The nanobody described here covers a mixed surface on its target, a NUDIX domain-containing protein from Eubacteriales. That surface includes a largely nonpolar patch, an arginine-bearing helix, a loop with its flanking strands, and a spread of charged side chains.

Target sequence: MKEEIKEIIKPYKESYIREMRKNIGHDPLMTTACGVIIENSKGEILLQQRKDNGKWGLPGGAMEIGEKYIDAAKREVFEEVGIEVENLYLFGIYSGEDRIIVYPNNDICCVTSIIFKTTEYKGKILQETDETLRHIFFNRDTLPDEINEFDKRYIKDWKRNIAEIIIG

Starting nanobody: EVQLVESGGGLVQPGRSLTLSCAASGFTISTYYMGWYRQAPGKQRELVAAIYYDMTDYADSVKGRFTISRDNAKNSIYLQMNSLRPEDTALYYCAAGRPLSPDYYWGQGTQVTVSS

Structure prediction before any mutation:
Amino acid sequence: MKEEIKEIIKPYKESYIREMRKNIGHDPLMTTACGVIIENSKGEILLQQRKDNGKWGLPGGAMEIGEKYIDAAKREVFEEVGIEVENLYLFGIYSGEDRIIVYPNNDICCVTSIIFKTTEYKGKILQETDETLRHIFFNRDTLPDEINEFDKRYIKDWKRNIAEIIIG
Amino acid sequence: EVQLVESGGGLVQPGRSLTLSCAASGFTISTYYMGWYRQAPGKQRELVAAIYYDMTDYADSVKGRFTISRDNAKNSIYLQMNSLRPEDTALYYCAAGRPLSPDYYWGQGTQVTVSS
């Protein structure tokens, strides 16, 4: 990659949304998030409770510019949960009009999500991090009530236990 | 415990000023969309001012009179309200939203009453 292109990309690697907003204002921005369904040997799903709103969801977050999907997923799990996931399989991809967010300042964002699944991980799950209160494996029948809006669809589809890759 | 706590409301005369504060605890606001909303009796809740990093936006009705600011060291946002009018009377709420998520967290609100 040419050096001049590396310099253009550099501030976007620090914060893609912030830098894009400087250039496009409130115009619609399409973004990608990656997340991971992690099952243990009992078939339970790992969810995390966020500090900022107390709601549960998958480990995951924004894909950085130039990052591969699997690398983004692994990075987010390591940062948020403290474990290394392996053998990630595509669980589903999610898009559509119901994923358009209008923020208070009239910024418009459309979130596309790539969700992986694995049963293979190593390391010790962190109890609490800067962004999370706790991480718990939940049984399919005893899922928590307060789930982040976008995670509701991922968890509902996971609970259905469908063999096909979800294209939502 | 995650909380947004508004303060600084009160009864003031028209033309006077107030400063509202919203202190966040349990999370760090530096990368969040933050905003002030208000709701007058019998009306819908409306956006007053919003801030994301250094970028601010205001409702037309308060532009030039109100100023939103953020102090990341104090994990707080503020609303400086100048030239207050009776129509600014409302319950003022602080709200926080994380990028790429539609889920917002709301404070309890602080009352501002502008009356002679």

Residues are numbered sequentially along each chain, not by an antibody scheme. The binder's CDR3 reaches the patch formed by target I17, T31, A62 and V111, while CDR2 lies against the helix carrying target R18 and R21. Several parts of the binder gather around the target stretch from Y103 to D107, and others meet target D52.

All structures and binding outcomes below come from computation, and none has been measured. Each round mutates the parent, meaning the best design so far, and is judged against it.

## Round 1: M55D and Y105N

Binder M55, in CDR2, rests against target R21, and binder Y105, in CDR3, lies against target N53. They become aspartate and asparagine. Predicted affinity increases sharply, and both mutations pass into the new parent.

D55 hydrogen-bonds to target N105, although it sits near the like charge of target D107. The binder's new N105 bonds to the backbone of target D52. Elsewhere, binder S101 gains a hydrogen bond to target R50, and binder Y104 loses one to the backbone of target V102. Short polar groups probably suit these polar loops, but the gain cannot be assigned to either mutation alone.

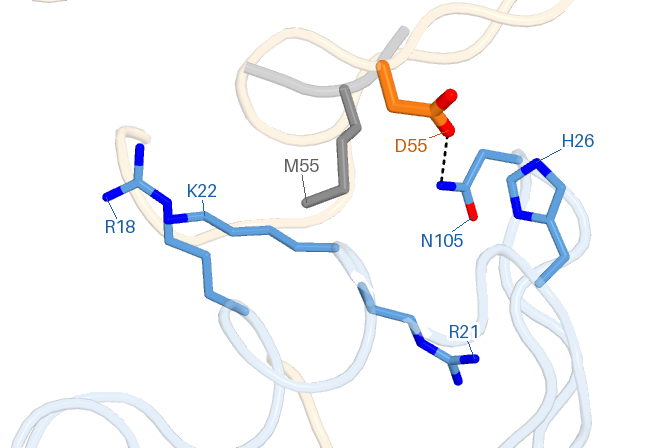
M55D is shown with target R18, R21, H26 and N105, with the old side chain in gray, the new one in orange and target residues in blue. These views use one predicted model apiece and draw its polar contacts as dashes; the description keeps to bonds found in a majority of the models.

## Round 2: Y33T and D103L

Threonine replaces CDR1 residue Y33, which lies against target Y103, N105 and D107 and hydrogen-bonds to D107. Leucine replaces CDR3 residue D103, which forms a salt bridge with target K55, touches target N148 and E149, and bonds to the E149 backbone. Predicted affinity decreases steeply, so the parent stays.

The variant has no reliable modelled pose from which to read contacts. Leucine cannot form a salt bridge and threonine lacks tyrosine's reach, so either or both could be responsible.

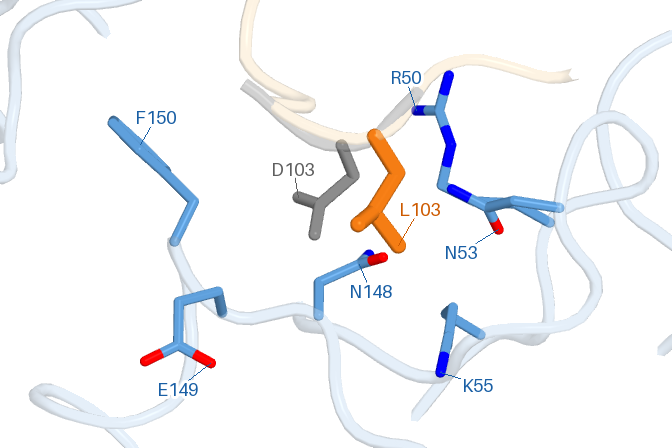
D103L is shown among target K55, N148, E149 and F150.

## Round 3: Y53T

In CDR2, Y53 leans on target R18. With threonine in its place, predicted affinity decreases, and the mutation is dropped.

T53 still touches R18, so the contact partner alone does not explain the result. A flat ring may cover an arginine side chain better than a small branched group can.

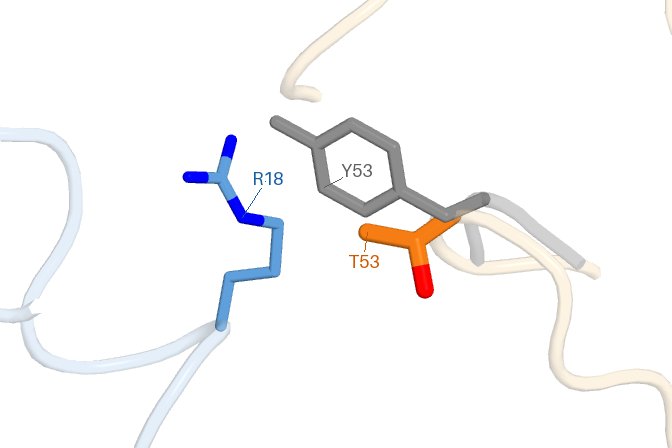
Y53T is shown beside target R18.

## Round 4: D55Q and L100H

Binder D55, hydrogen-bonded to target N105, becomes glutamine. CDR3 residue L100, nestled among target I17, T31, A62 and V111, becomes histidine. The pair decreases predicted affinity and is not kept.

Q55 loses the bond to target N105 and only grazes target R21. H100 keeps a backbone bond to target Y103 and adds a hydrogen bond to T31, but no longer reaches V111. Binder D57 loses a bond to target N106, while binder Y104 regains its bond to target V102. A polar ring may fit the nonpolar patch poorly, though the change at position 55 could also account for the decrease.

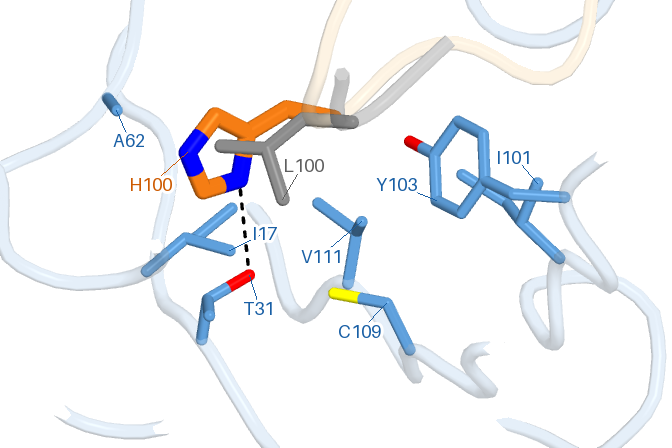
L100H is shown with target I17, T31, A62, Y103 and V111.

## Round 5: Y52L

Leucine replaces CDR2 residue Y52, which makes only glancing contact with target I17, R18, R21, N105 and D107. A large decrease in predicted affinity follows, and tyrosine stays.

L52 brushes just target N105 and D107, and binder D55 loses its hydrogen bond to target N105. The tyrosine's light contacts hardly explain so large an effect. Its ring may help position CDR2 between the target's helix and loop.

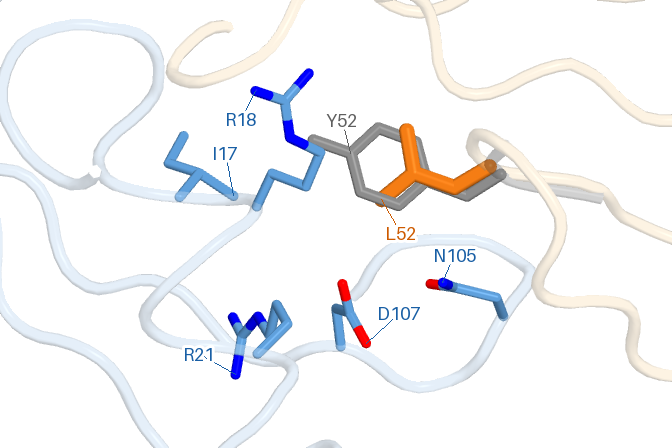
Y52L is shown with target I17, R18, R21, N105 and D107.

## Round 6: Y33Q and R98W

Binder Y33, set against target Y103, N105 and D107, becomes glutamine. Tryptophan replaces CDR3 residue R98, which forms a salt bridge with target D52, touches the like-charged target R50 and makes a backbone bond to target Y103. Predicted affinity decreases greatly, and neither mutation is retained.

Q33 hydrogen-bonds to target N105 and D107. W98 lies against target D52 and N53 without the salt bridge or backbone bond. Some contacts form elsewhere, but binder F27 leaves D52, binder Y32 loses its hydrogen bond to it, and binder V2 leaves target K51. Disruption around D52 is a plausible cause, although the two mutations are not separated.

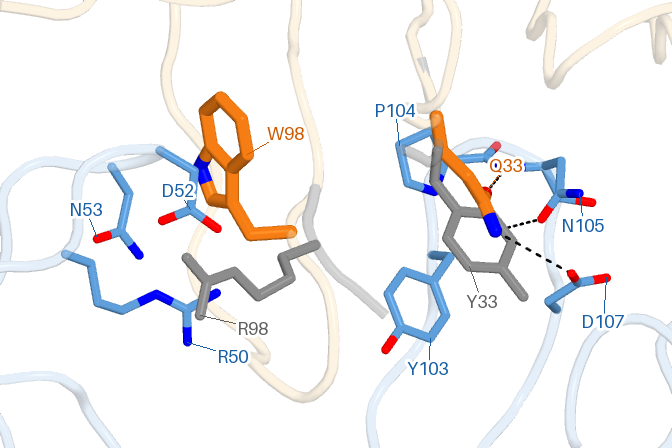
Y33Q and R98W are shown with target R50, D52, N53, Y103, N105 and D107.

## Round 7: Y33D

Binder Y33 changes alone, trading the ring that hydrogen-bonds to target D107 for an aspartate. Predicted affinity decreases sharply, leaving the parent in place.

No dependable pose emerges for this variant. A reasonable inference is that aspartate both gives up the ring's packing and brings a negative charge toward the acidic D107.

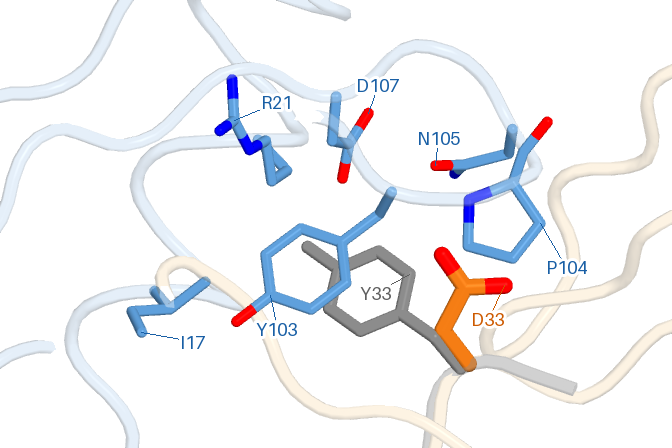
Y33D, laid onto the parent's pose, is shown with target Y103, P104, N105 and D107.

## Round 8: Y53G

Glycine at binder position 53 removes the side chain that rests on target R18. The result is a decrease in predicted affinity, so Y53 remains.

G53 has no lasting contact with the target. The lost packing is the likely cost, and a more flexible CDR2 backbone may add to it.

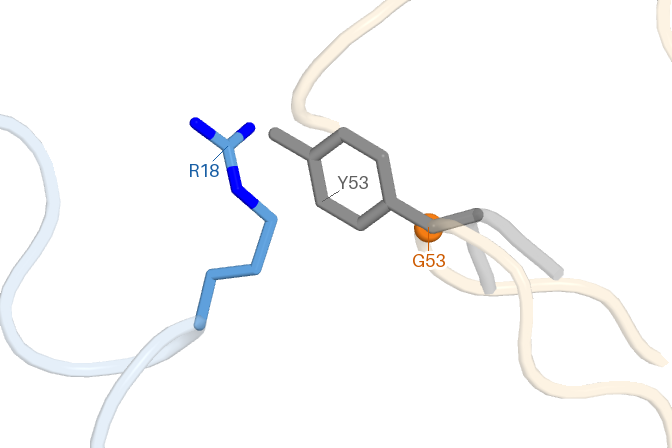
Y53G is shown next to target R18.

## Round 9: D55T

Binder D55, which bonds to target N105 while lying close to target D107, becomes threonine. Predicted affinity decreases, and the parent keeps its aspartate.

T55 only skims target H26 and N105, without the hydrogen bond. This single mutation suggests that the bond is worth more than relief from the nearby negative charge.

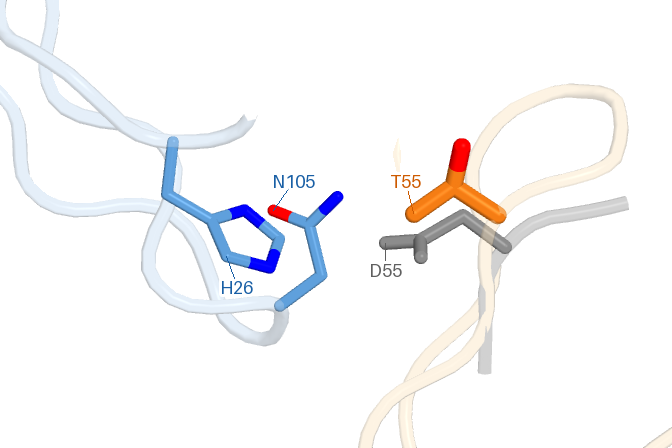
D55T is shown with target H26 and N105.

## Round 10: Y52R

Arginine takes the place of binder Y52, which lightly touches the target helix as well as target N105 and D107. Predicted affinity decreases by a wide margin, and the variant is set aside.

R52 forms a salt bridge with D107 but also presses against the positively charged target R21. Binder Y33 loses its hydrogen bond to D107, and framework contacts around target P104 shift. The new salt bridge apparently fails to pay for the repulsion and the lost bond.

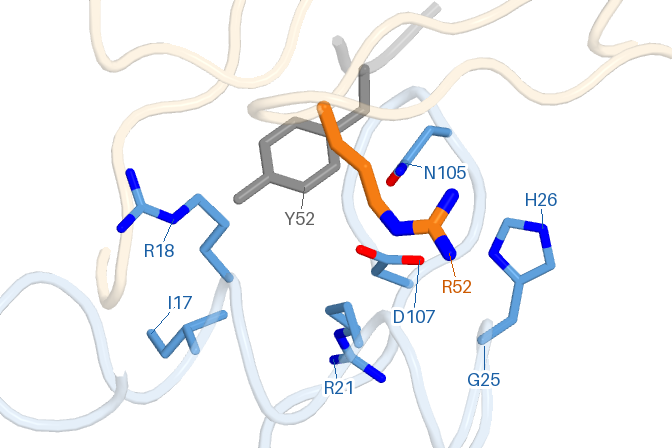
Y52R is shown with target I17, R18, R21, N105 and D107.

## Round 11: L100M

Binder L100, in the patch of target I17, T31, A62 and V111, becomes methionine. Predicted affinity increases, and this variant becomes the parent.

M100 keeps all those contacts and the backbone bond to target Y103, and it also reaches target A33. Its longer, flexible side chain probably fills the patch more completely while remaining nonpolar.

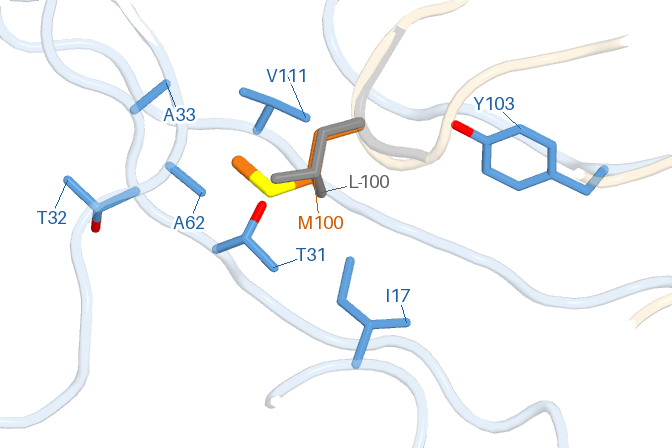
L100M is shown among target I17, T31, A33, A62 and V111.

## Round 12: Y33R and Y104H

Arginine replaces binder Y33, the hydrogen-bond partner of target D107. Histidine replaces CDR3 residue Y104, which rests on target Y103 and P104. Together they greatly decrease predicted affinity, and both are discarded.

R33 forms a salt bridge with D107 but lies near the like charge of target R21. H104 keeps the tyrosine's contacts and bonds to the backbone of target V102. Among other shifts, binder L47 and A50 leave target P104, and binder D55 loses its bond to target N105. As in round 10, arginine near R21 may unsettle its neighbors, although H104 could share the blame.

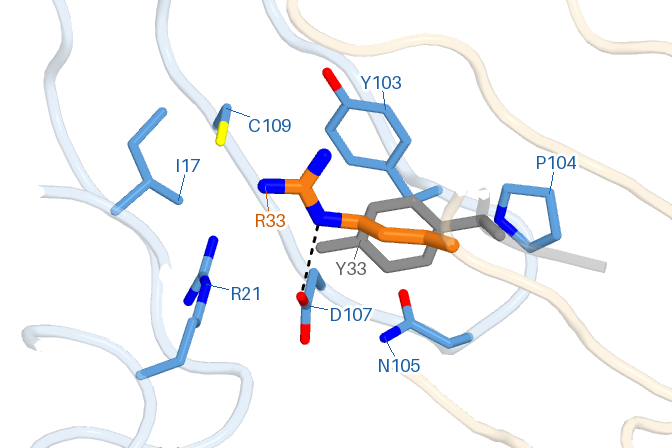
Y33R is shown with target R21, Y103, N105 and D107.

## Round 13: Y53Q

Binder Y53, lying on target R18, is changed to glutamine. Predicted affinity decreases, and the parent is unchanged.

Q53 still contacts R18, as threonine does. With threonine, glycine and glutamine all falling short, the broad aromatic face seems to matter more than contact alone.

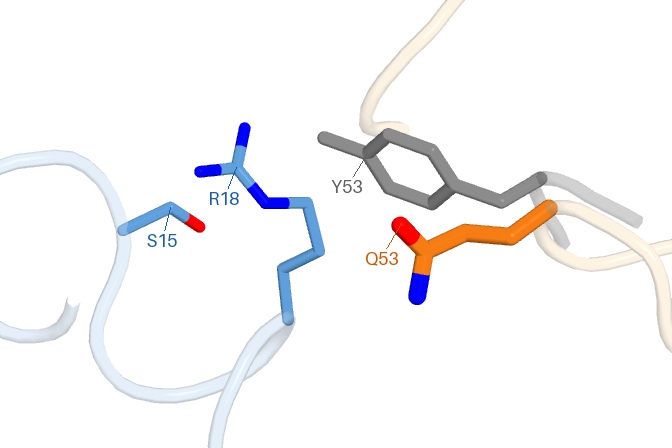
Y53Q is shown with target S15 and R18.

## Round 14: Y104V

Valine replaces binder Y104, whose ring covers target Y103 and P104. The decrease in predicted affinity is large, so tyrosine is retained.

V104 makes no stable contact with the target. It is probably too short to reach these rings, leaving part of their surface uncovered.

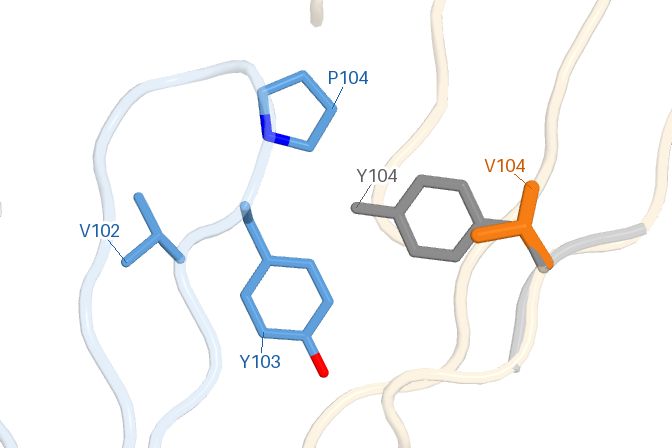
Y104V is shown with target V102, Y103 and P104.

## Round 15: Y33N

Binder Y33, in contact with target Y103, N105 and D107, becomes asparagine. This decreases predicted affinity and is not carried forward.

N33 touches target Y103, P104 and N105 and hydrogen-bonds to the last of these, but misses D107. Binder Y104 gains a bond to the target V102 backbone, and binder N105 loses contact with target N53. The new bonds seem not to replace the ring and its link to D107. Asparagine costs less than aspartate does in the earlier parent, which fits an added penalty for negative charge here.

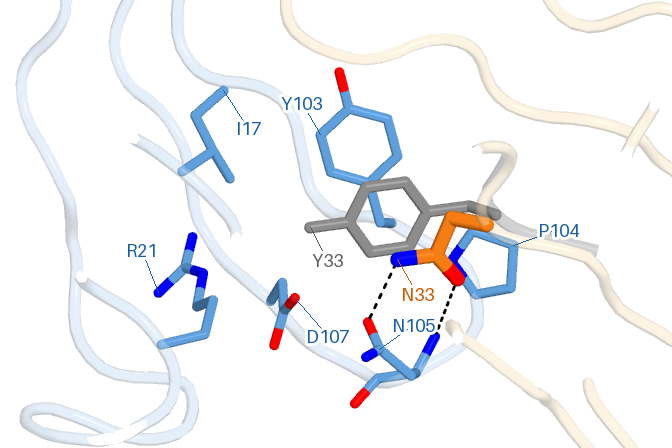
Y33N is shown with target Y103, P104, N105 and D107.

## Round 16: G97I

CDR3 residue G97, which has no persistent target contact, becomes isoleucine. Predicted affinity increases, and I97 joins the parent.

The new side chain sits against target Y103 and P104, while binder Y104 loses its contacts with both. Because one residue takes over from another, the contacts alone do not explain the gain. Isoleucine may fit this surface more snugly or stiffen the base of CDR3.

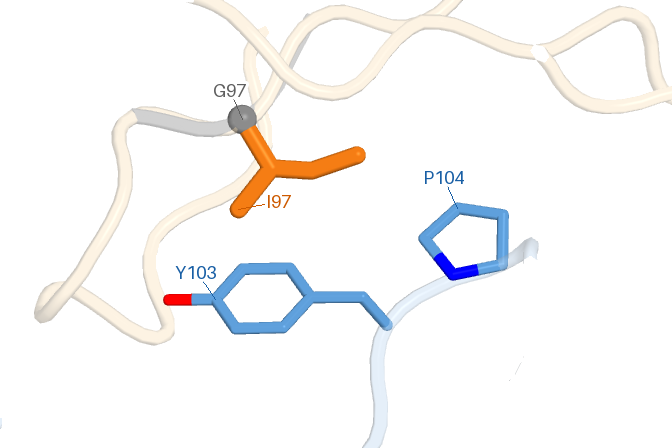
G97I is shown beside target Y103 and P104.

## Round 17: G26R and F27S

In CDR1, G26 grazes target K51 and F27 rests on target D52. They become arginine and serine. Predicted affinity is essentially unchanged, and the parent stays.

R26 only brushes target K51, D130 and L133. S27 still touches D52 and bonds to its backbone. Binder Q3 gains contact with D52, but binder V2 leaves K51 and D52, and binder S101 loses its bond to target R50. These gains and losses may simply cancel.

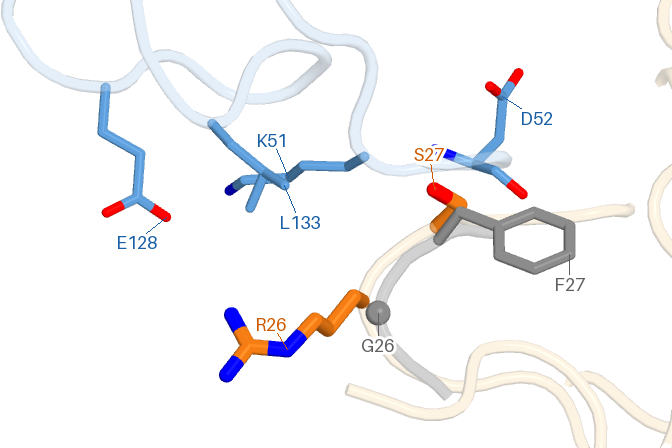
G26R and F27S are shown with target K51, D52, E128 and L133.

## What the predictions favor

The best design is the parent from round 16, carrying M55D, G97I, L100M and Y105N. Its predicted affinity is far higher than that of the start, and its interface is modelled with confidence.

Final nanobody: EVQLVESGGGLVQPGRSLTLSCAASGFTISTYYMGWYRQAPGKQRELVAAIYYDDTDYADSVKGRFTISRDNAKNSIYLQMNSLRPEDTALYYCAAIRPMSPDYNWGQGTQVTVSS

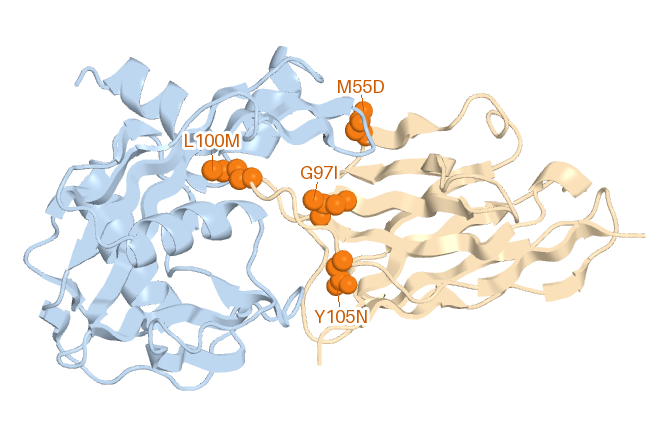
The whole final complex is shown with the target in pale blue, the binder in pale orange and the side chains that differ from the start as orange spheres.

In CDR3, the predictions favor nonpolar side chains on nonpolar surfaces: methionine at binder position 100, reaching target A33, and isoleucine at 97, against target Y103 and P104. They also favor tyrosines at binder positions 33, bonded to target D107, and 52 and 53, along the helix. Binder Y104 is strongly preferred to valine, although that comparison is made before I97 takes over its contacts.

At the polar loops, the predictions favor binder D55 bonding to target N105. Binder N105, bonded to the target D52 backbone, is supported only as a joint change with D55. Binder R98 and D103 form salt bridges with target D52 and K55 and appear worth keeping, though each is replaced only alongside another mutation.

The predictions disfavor trading these tyrosines for smaller side chains, placing an acid at binder position 33, and reaching for target D107 with an arginine that also approaches target R21. On this surface, a new hydrogen bond or salt bridge often fails to increase predicted affinity when existing packing or neighboring bonds are lost with it.